# A nanobody against the ATP synthase epsilon subunit

The target was the epsilon subunit of the ATP synthase F1 subcomplex from Katanobacteria.

Target sequence: MKSNPITDHLEVTVRSRDKNYFTGRALSISSQNAKGPFDILPMHANFITLLTSNVTIKKETGEEQIVKIEKGVLRVMSGKVDVFVESLA

Starting nanobody (VHH): QVQLQESGGGLVQAGGSLRLSCAASGRTFSIYYMGWFRQAPGTEREFVAAIKWSSDSTYYADSVKGRFTISIDKAKNTVYLQMNSLKPEDTAVYYCAATESGRIGNSPKYWGQGTQVTVSS

Here is the predicted structure of the unmutated complex.
């Protein structure tokens, strides 16, 4: 079974003003805002939200990486996911 | 296409516990998130807890973390909310909700009828 290569992954950057916590491809991003949990999958519509929980990155290998944050902003634009982390406590 | 039925609400003293159940029926294979919202009189309905059907990952509102636990019995298509250390401010109608999409908070597609939880001091 083949999937569409353009739609198979997200390009993800998770960073603060001073540090990069993750840059690379992912199958999905999971997190939470004030209204509840959400997943970002390939082909996701444009979306901007405040984050209230950690960001879980599902890598192309299937392995998950958790970036621990308290607050941040997530932006999805045309398959690119940018997470802007407020500085850690 | 999915029907949700809550049970387990009632009256309890502050500090007490209740366990809510939500049974899903119909085309349950399409459920992505399932969870609980609550609404007190004169307020907007607010998110309480959710579980992702595929991975059992759990999510909680800050106001209930450490006191409430959501769990799932996939064989019964049933989600539970164990509510411990209840406070008067937990008094609300609790609604079960389900989505077919990766977001529960914006527009859950399916809702139960609600079950009243009343916490007296």

The site comprised the target's strands and loops from Ser30 to Leu41, together with His44, Phe47 and Thr52. Residues are numbered sequentially along each chain, without an antibody numbering scheme.

All structures and binding outcomes described here were computed, not measured. The starting nanobody could not be placed on the target with confidence. Each variant was made from, and compared with, the best design so far, called the incumbent.

## 1. Tyr33Thr and Arg103Glu

Taken as a pair, Tyr33Thr and Arg103Glu were predicted to loosen binding. They removed an aromatic ring from CDR1 and reversed a charge in CDR3. Neither design had a reliable pose, so contacts could not explain the result. The starting design stayed.

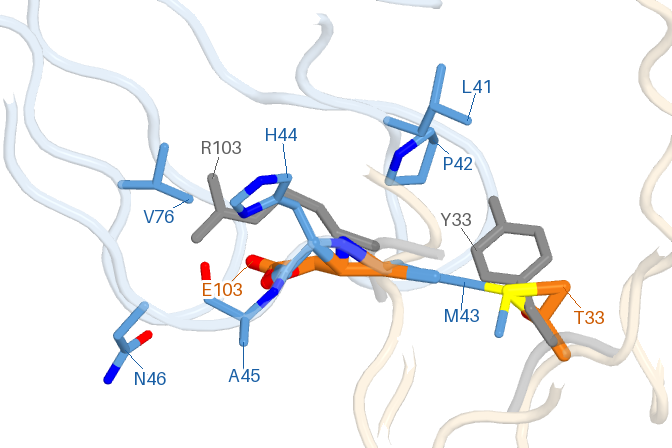
Arg103Glu and Tyr33Thr near target Leu41 to Asn46, with the old binder laid onto the new pose, old side chains gray, new ones orange and target residues blue. Only one of the repeated predictions is pictured each time, with dashes for its possible hydrogen bonds; the text counts only contacts that most of the models share.

## 2. Ala50Pro and Gly102His

The variant carrying Ala50Pro and Gly102His was classed as reducing predicted affinity. Proline restricts the backbone in CDR2, and histidine adds bulk at a flexible point in CDR3, but the binding mode remained too uncertain to blame either. Both were dropped.

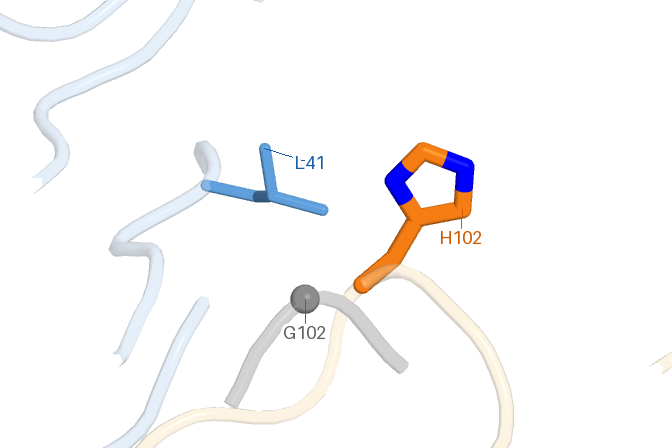
Gly102His beside target Leu41, with the old binder laid onto the new pose.

## 3. Ile104Phe and Gly105Gln

With Ile104Phe and Gly105Gln applied in CDR3, predicted binding was greatly enhanced, and the variant became the incumbent. A well-defined complex emerged. Binder Phe104 lay against target Pro37 and shared a backbone hydrogen bond with it. Binder Gln105 rested on target Lys35, Gly36 and Phe38, hydrogen-bonding to Asn33 and the Gly36 backbone.

Replacing glycine may have steadied the loop while adding contact surface, although the contributions of the swaps could not be separated.

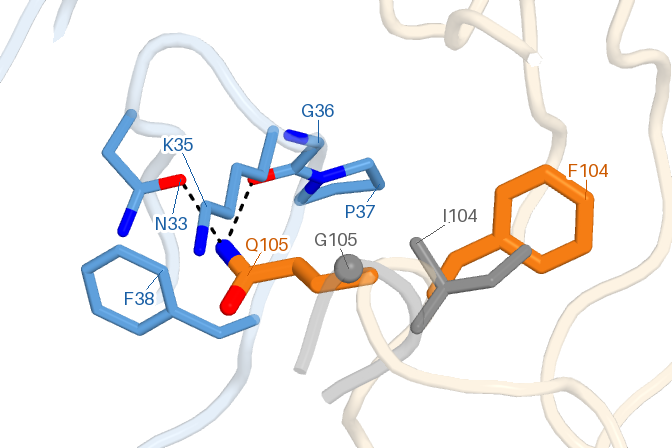
Gly105Gln and Ile104Phe with target Asn33 and Lys35 to Phe38.

## 4. Ala50Met

The prediction for Ala50Met was a large loss of affinity, and the swap was discarded. This CDR2 alanine had sat against target Pro37; with methionine, the complex was no longer well defined. The space beside the proline ring probably admitted a methyl group but not a long side chain.

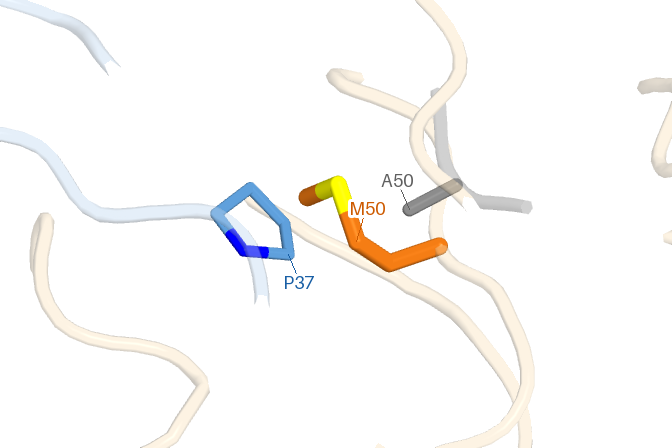
Ala50Met beside target Pro37.

## 5. Tyr59Leu and Gly102His

Taken together, Tyr59Leu and Gly102His were expected to make binding much weaker, so the incumbent stood. Tyr59 in CDR2 had covered target Gln32 and Pro37, while the backbone of binder Gly102 had bonded to that of target Asp39. The variant lacked a dependable pose, which could have reflected the missing ring, the added bulk in CDR3, or both.

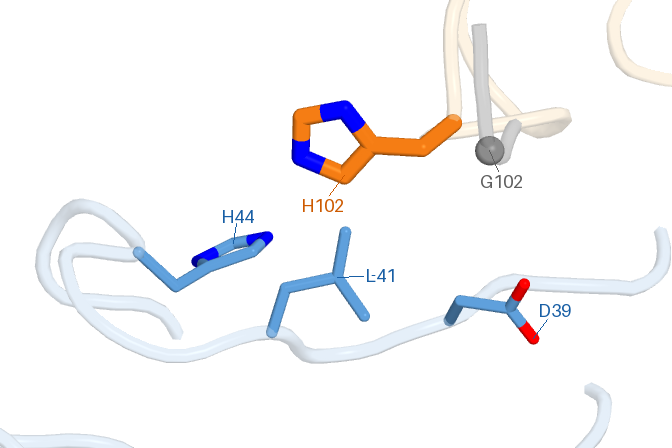
Gly102His with target Asp39, Leu41 and His44.

## 6. Tyr32Ala and Phe104Leu

The Tyr32Ala and Phe104Leu variant was computed to be strongly affinity-reducing and was set aside. Tyr32 in CDR1 had both touched and hydrogen-bonded to target Asp39, and binder Phe104 had met target Pro37. Alanine lacks tyrosine's reach and hydroxyl, and leucine has no flat face. No convincing placement survived the combined change.

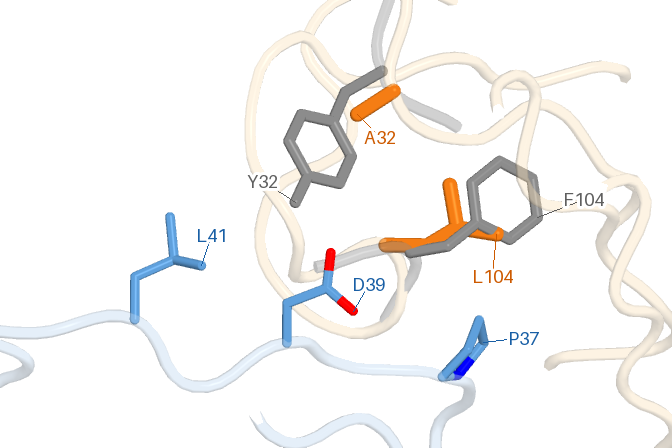
Phe104Leu and Tyr32Ala with target Pro37, Asp39 and Leu41.

## 7. Tyr32Ile and Tyr59Met

With Tyr32Ile and Tyr59Met in place, modelled binding fell sharply, and neither was kept. Isoleucine could not reproduce the side-chain hydrogen bond to target Asp39, and flexible methionine replaced the ring over target Gln32 and Pro37. The pose became uncertain, suggesting that hydrophobicity alone was insufficient at one or both positions.

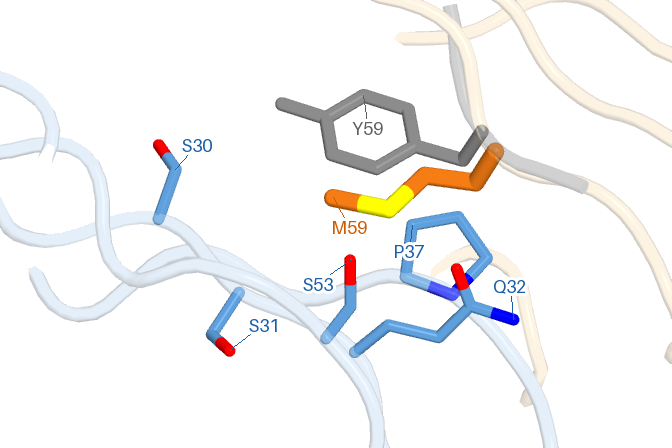
Tyr59Met with target Ser30 to Gln32, Pro37 and Ser53.

## 8. Arg103His

Arg103His was predicted to be affinity-enhancing and was carried forward. The CDR3 arginine had hydrogen-bonded to target His44 and leaned on target Phe47. Histidine preserved those interactions and also reached target Phe38. Its compact, polar ring plausibly suited this aromatic patch better than a long charged chain. The gain came even though binder Gln105 lost its hydrogen bonds to target Asn33 and Gly36.

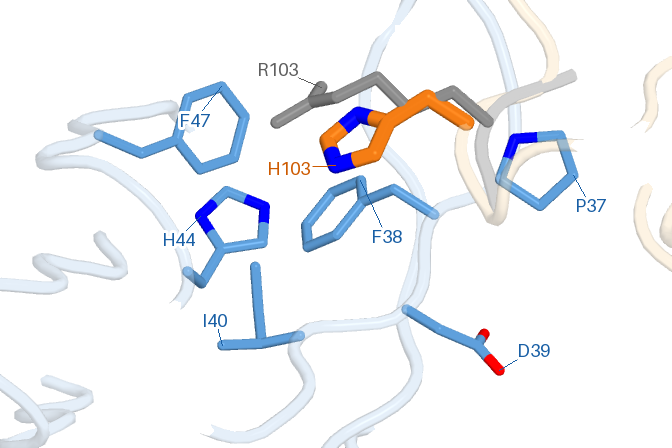
Arg103His among target Phe38, His44, Phe47 and their neighbours.

## 9. Tyr33Phe and Gly102Pro

Taken jointly, Tyr33Phe and Gly102Pro were predicted to tighten binding, and both entered the incumbent. In CDR1, residue 33 gave up its hydrogen bond to target Asp39, kept contact with Pro37 and gained Phe38. In CDR3, proline retained the backbone bond to target Asp39 and added packing against Leu41.

Proline has no amide hydrogen, but its carbonyl can still accept a bond. Extra nonpolar contact and a stiffer loop were both possible benefits, and this variant isolated neither swap.

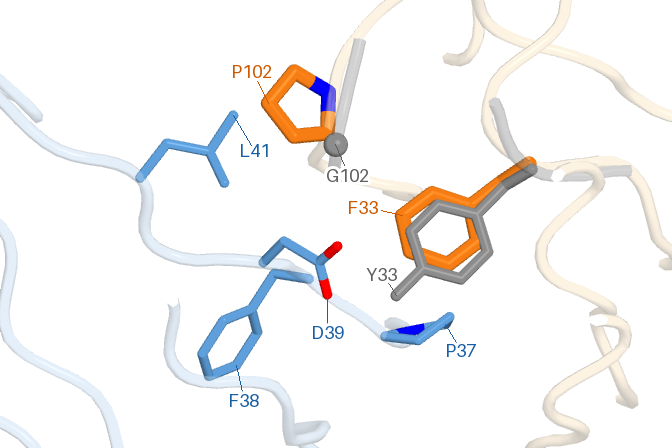
Tyr33Phe and Gly102Pro with target Pro37, Phe38, Asp39 and Leu41.

## 10. Lys52Phe and Tyr59Glu

The variant with Lys52Phe and Tyr59Glu, both in CDR2, was classed as greatly reducing predicted affinity and was rejected. Binder Lys52 had formed a salt bridge with target Asp39 and a hydrogen bond to Ser30, neither available to phenylalanine. Glutamate put a charge where tyrosine had covered target Gln32 and Pro37. Either change might explain why the binder could no longer be placed reliably.

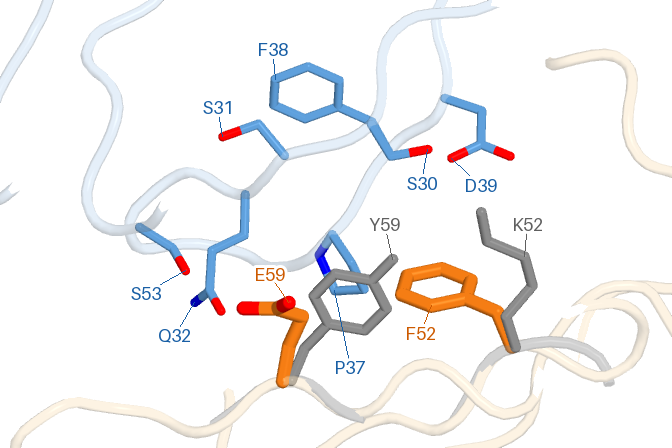
Tyr59Glu and Lys52Phe near target Ser30, Gln32, Pro37 and Asp39, with the variant laid onto the earlier design's pose.

## 11. Gln105Glu

With Gln105Glu applied, computed binding improved, giving a new incumbent. By this stage the CDR3 glutamine only grazed target Lys35. Glutamate settled against target Asn33, Lys35, Gly36 and Phe38, and its backbone hydrogen-bonded to that of Pro37. Attraction to the lysine may have helped seat the loop, although no salt bridge appeared.

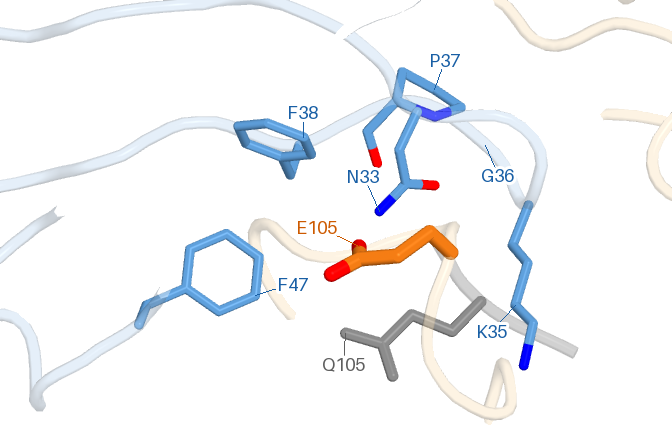
Gln105Glu with target Asn33, Lys35 to Phe38, and Phe47.

## 12. Tyr59Gln

The computed verdict on Tyr59Gln was a steep drop in affinity, leaving the incumbent unchanged. Replacing this tyrosine alone was enough to leave the pose unresolved. Glutamine can form hydrogen bonds, but it presumably could not match the broad ring that had lain across target Gln32 and Pro37.

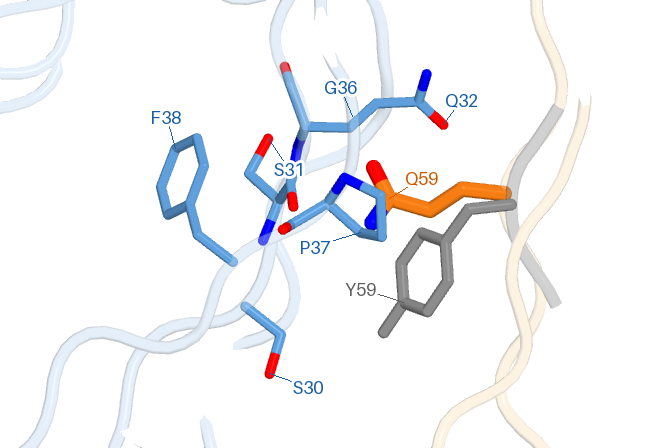
Tyr59Gln near target Ser30 to Gln32 and Gly36 to Phe38, with the variant laid onto the earlier design's pose.

## 13. Phe33His and Glu105Ile

Taken in combination, Phe33His and Glu105Ile were expected to weaken binding greatly, and were not retained. Binder His33 still met target Pro37 but lost Phe38. Binder Ile105 gave up glutamate's packing and its backbone bond to target Pro37, and merely brushed target Phe47. A more polar ring in CDR1 and a branched residue in CDR3 may each have disturbed the fit.

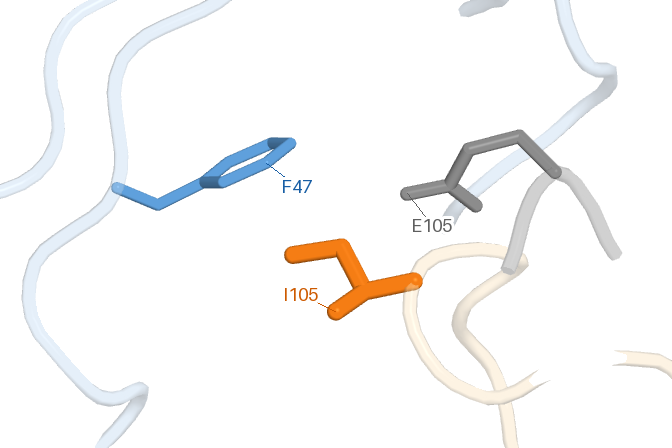
Glu105Ile beside target Phe47, with the old binder laid onto the new pose.

## 14. Phe33Leu

Phe33Leu was classed as sharply lowering modelled affinity and was dropped. Leucine reached target Pro37 but not Phe38. Elsewhere, binder Lys52 lost its hydrogen bond to target Ser30, binder Pro102 its contact with target Leu41, and binder His103 its bond to target His44. The phenyl ring thus seemed to support the seating of several loops in a way leucine could not.

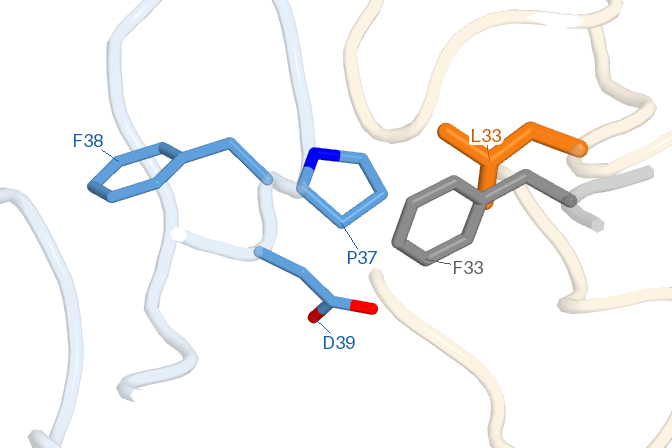
Phe33Leu with target Pro37, Phe38 and Asp39.

## 15. His103Ser

With His103Ser introduced, predicted binding was reduced, so histidine stayed. Serine only skimmed target Pro37 and Phe38, forfeiting the aromatic packing and the bond to target His44, probably because it was too short.

Binder Pro102 also left target Leu41, and binder Phe104 lost its backbone bond to target Pro37. Binder Glu105 exchanged packing on target Asn33 for a hydrogen bond, apparently too little to compensate.

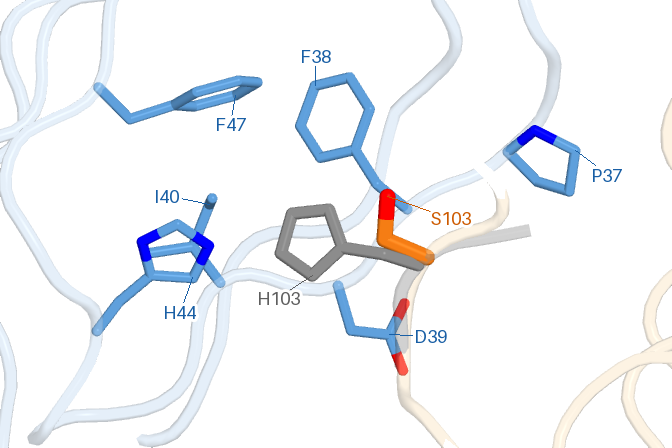
His103Ser with target Pro37 to Ile40, His44 and Phe47.

## 16. Phe33Tyr and Phe104Leu

The prediction for Phe33Tyr with Phe104Leu was lower affinity, and the incumbent held. Binder Tyr33 kept target Pro37 and Phe38 while adding packing and a hydrogen bond at Asp39. Binder Leu104 preserved both the packing and the backbone bond at target Pro37. The contacts did not explain the decline.

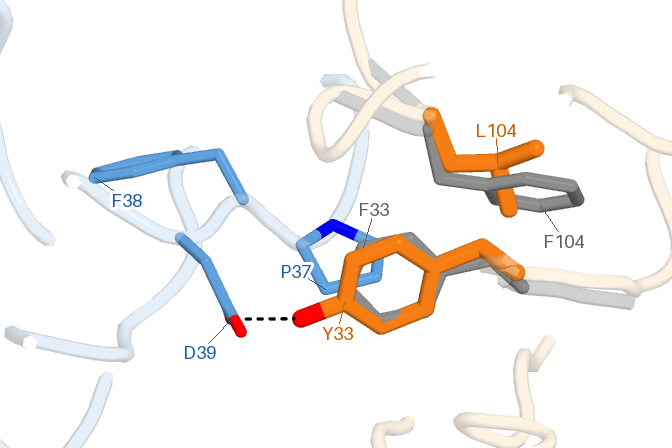
Phe33Tyr and Phe104Leu with target Pro37, Phe38 and Asp39.

## 17. Tyr32Met

Taken alone, Tyr32Met was predicted to make the nanobody bind less tightly, and it was not adopted. The tyrosine had rested against target Asp39 and hydrogen-bonded to it, whereas methionine found no lasting contact. A rigid ring bearing a hydroxyl was probably the better partner for that acidic residue.

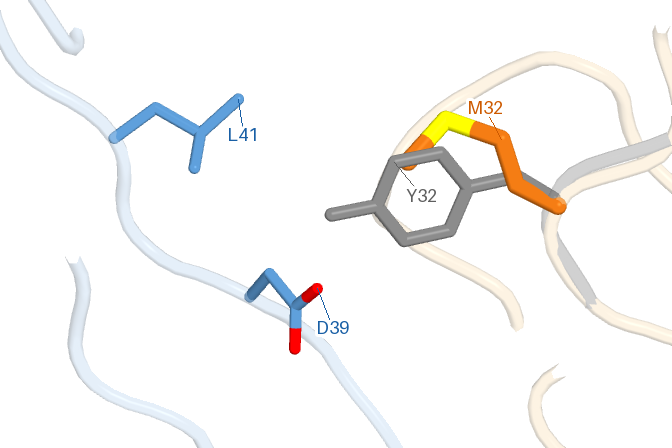
Tyr32Met with target Asp39 and Leu41.

## 18. Tyr59Asp

The Tyr59Asp variant was computed to be strongly affinity-reducing and was discarded. A short, charged side chain replaced the ring against target Gln32 and Pro37, and no trustworthy pose remained. As with glutamine, the likely deficit was a broad packing surface.

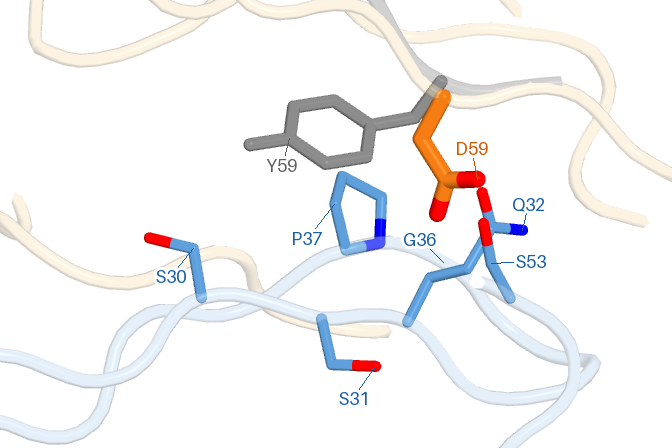
Tyr59Asp near target Ser30 to Gln32, Gly36 and Pro37, with the variant laid onto the earlier design's pose.

## The resulting design and what the target favored

The best design was variant 11, which had a confidently modelled interface and was predicted to bind far better than the start. Its net changes were Tyr33Phe, Gly102Pro, Arg103His, Ile104Phe and Gly105Glu.

Final sequence: QVQLQESGGGLVQAGGSLRLSCAASGRTFSIYFMGWFRQAPGTEREFVAAIKWSSDSTYYADSVKGRFTISIDKAKNTVYLQMNSLKPEDTAVYYCAATESPHFENSPKYWGQGTQVTVSS

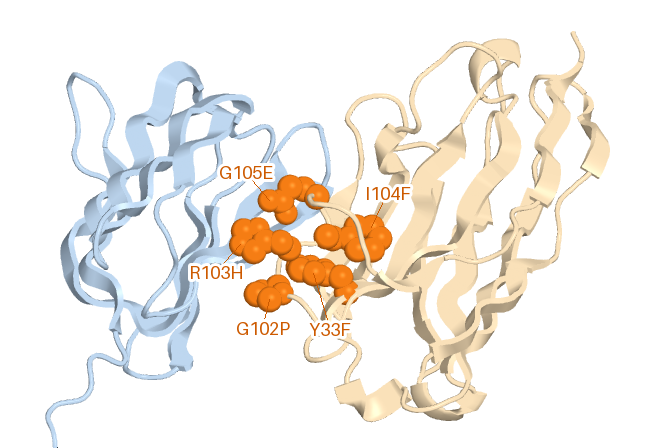
The whole final complex, with the target pale blue, the binder pale orange and side chains that differ from the start as orange spheres.

The predictions favored a binder that surrounded target Pro37 with aromatic side chains: Phe33, Tyr59, Phe104 and the nanobody's own framework Phe47, with a small alanine at position 50. Target Asp39 was met by polar partners, binder Tyr32 and Lys52, although the lysine was never swapped alone. The backbone of binder Tyr60 bonded to target Gln32; neither framework position was varied.

In CDR3, the favored arrangement paired the backbones of Pro102, Phe104 and Glu105 with the target strand at Asp39 and Pro37. Histidine at 103 offered both a ring for target Phe38 and Phe47 and a hydrogen bond for His44, while glutamate at 105 lay along the target's turn around Lys35.

The predictions argued most strongly against a long side chain at binder position 50, leucine at 33, and loss of the tyrosine at 59. They also disfavored serine at 103 and methionine at 32, each of which removed a ring that both packed and hydrogen-bonded.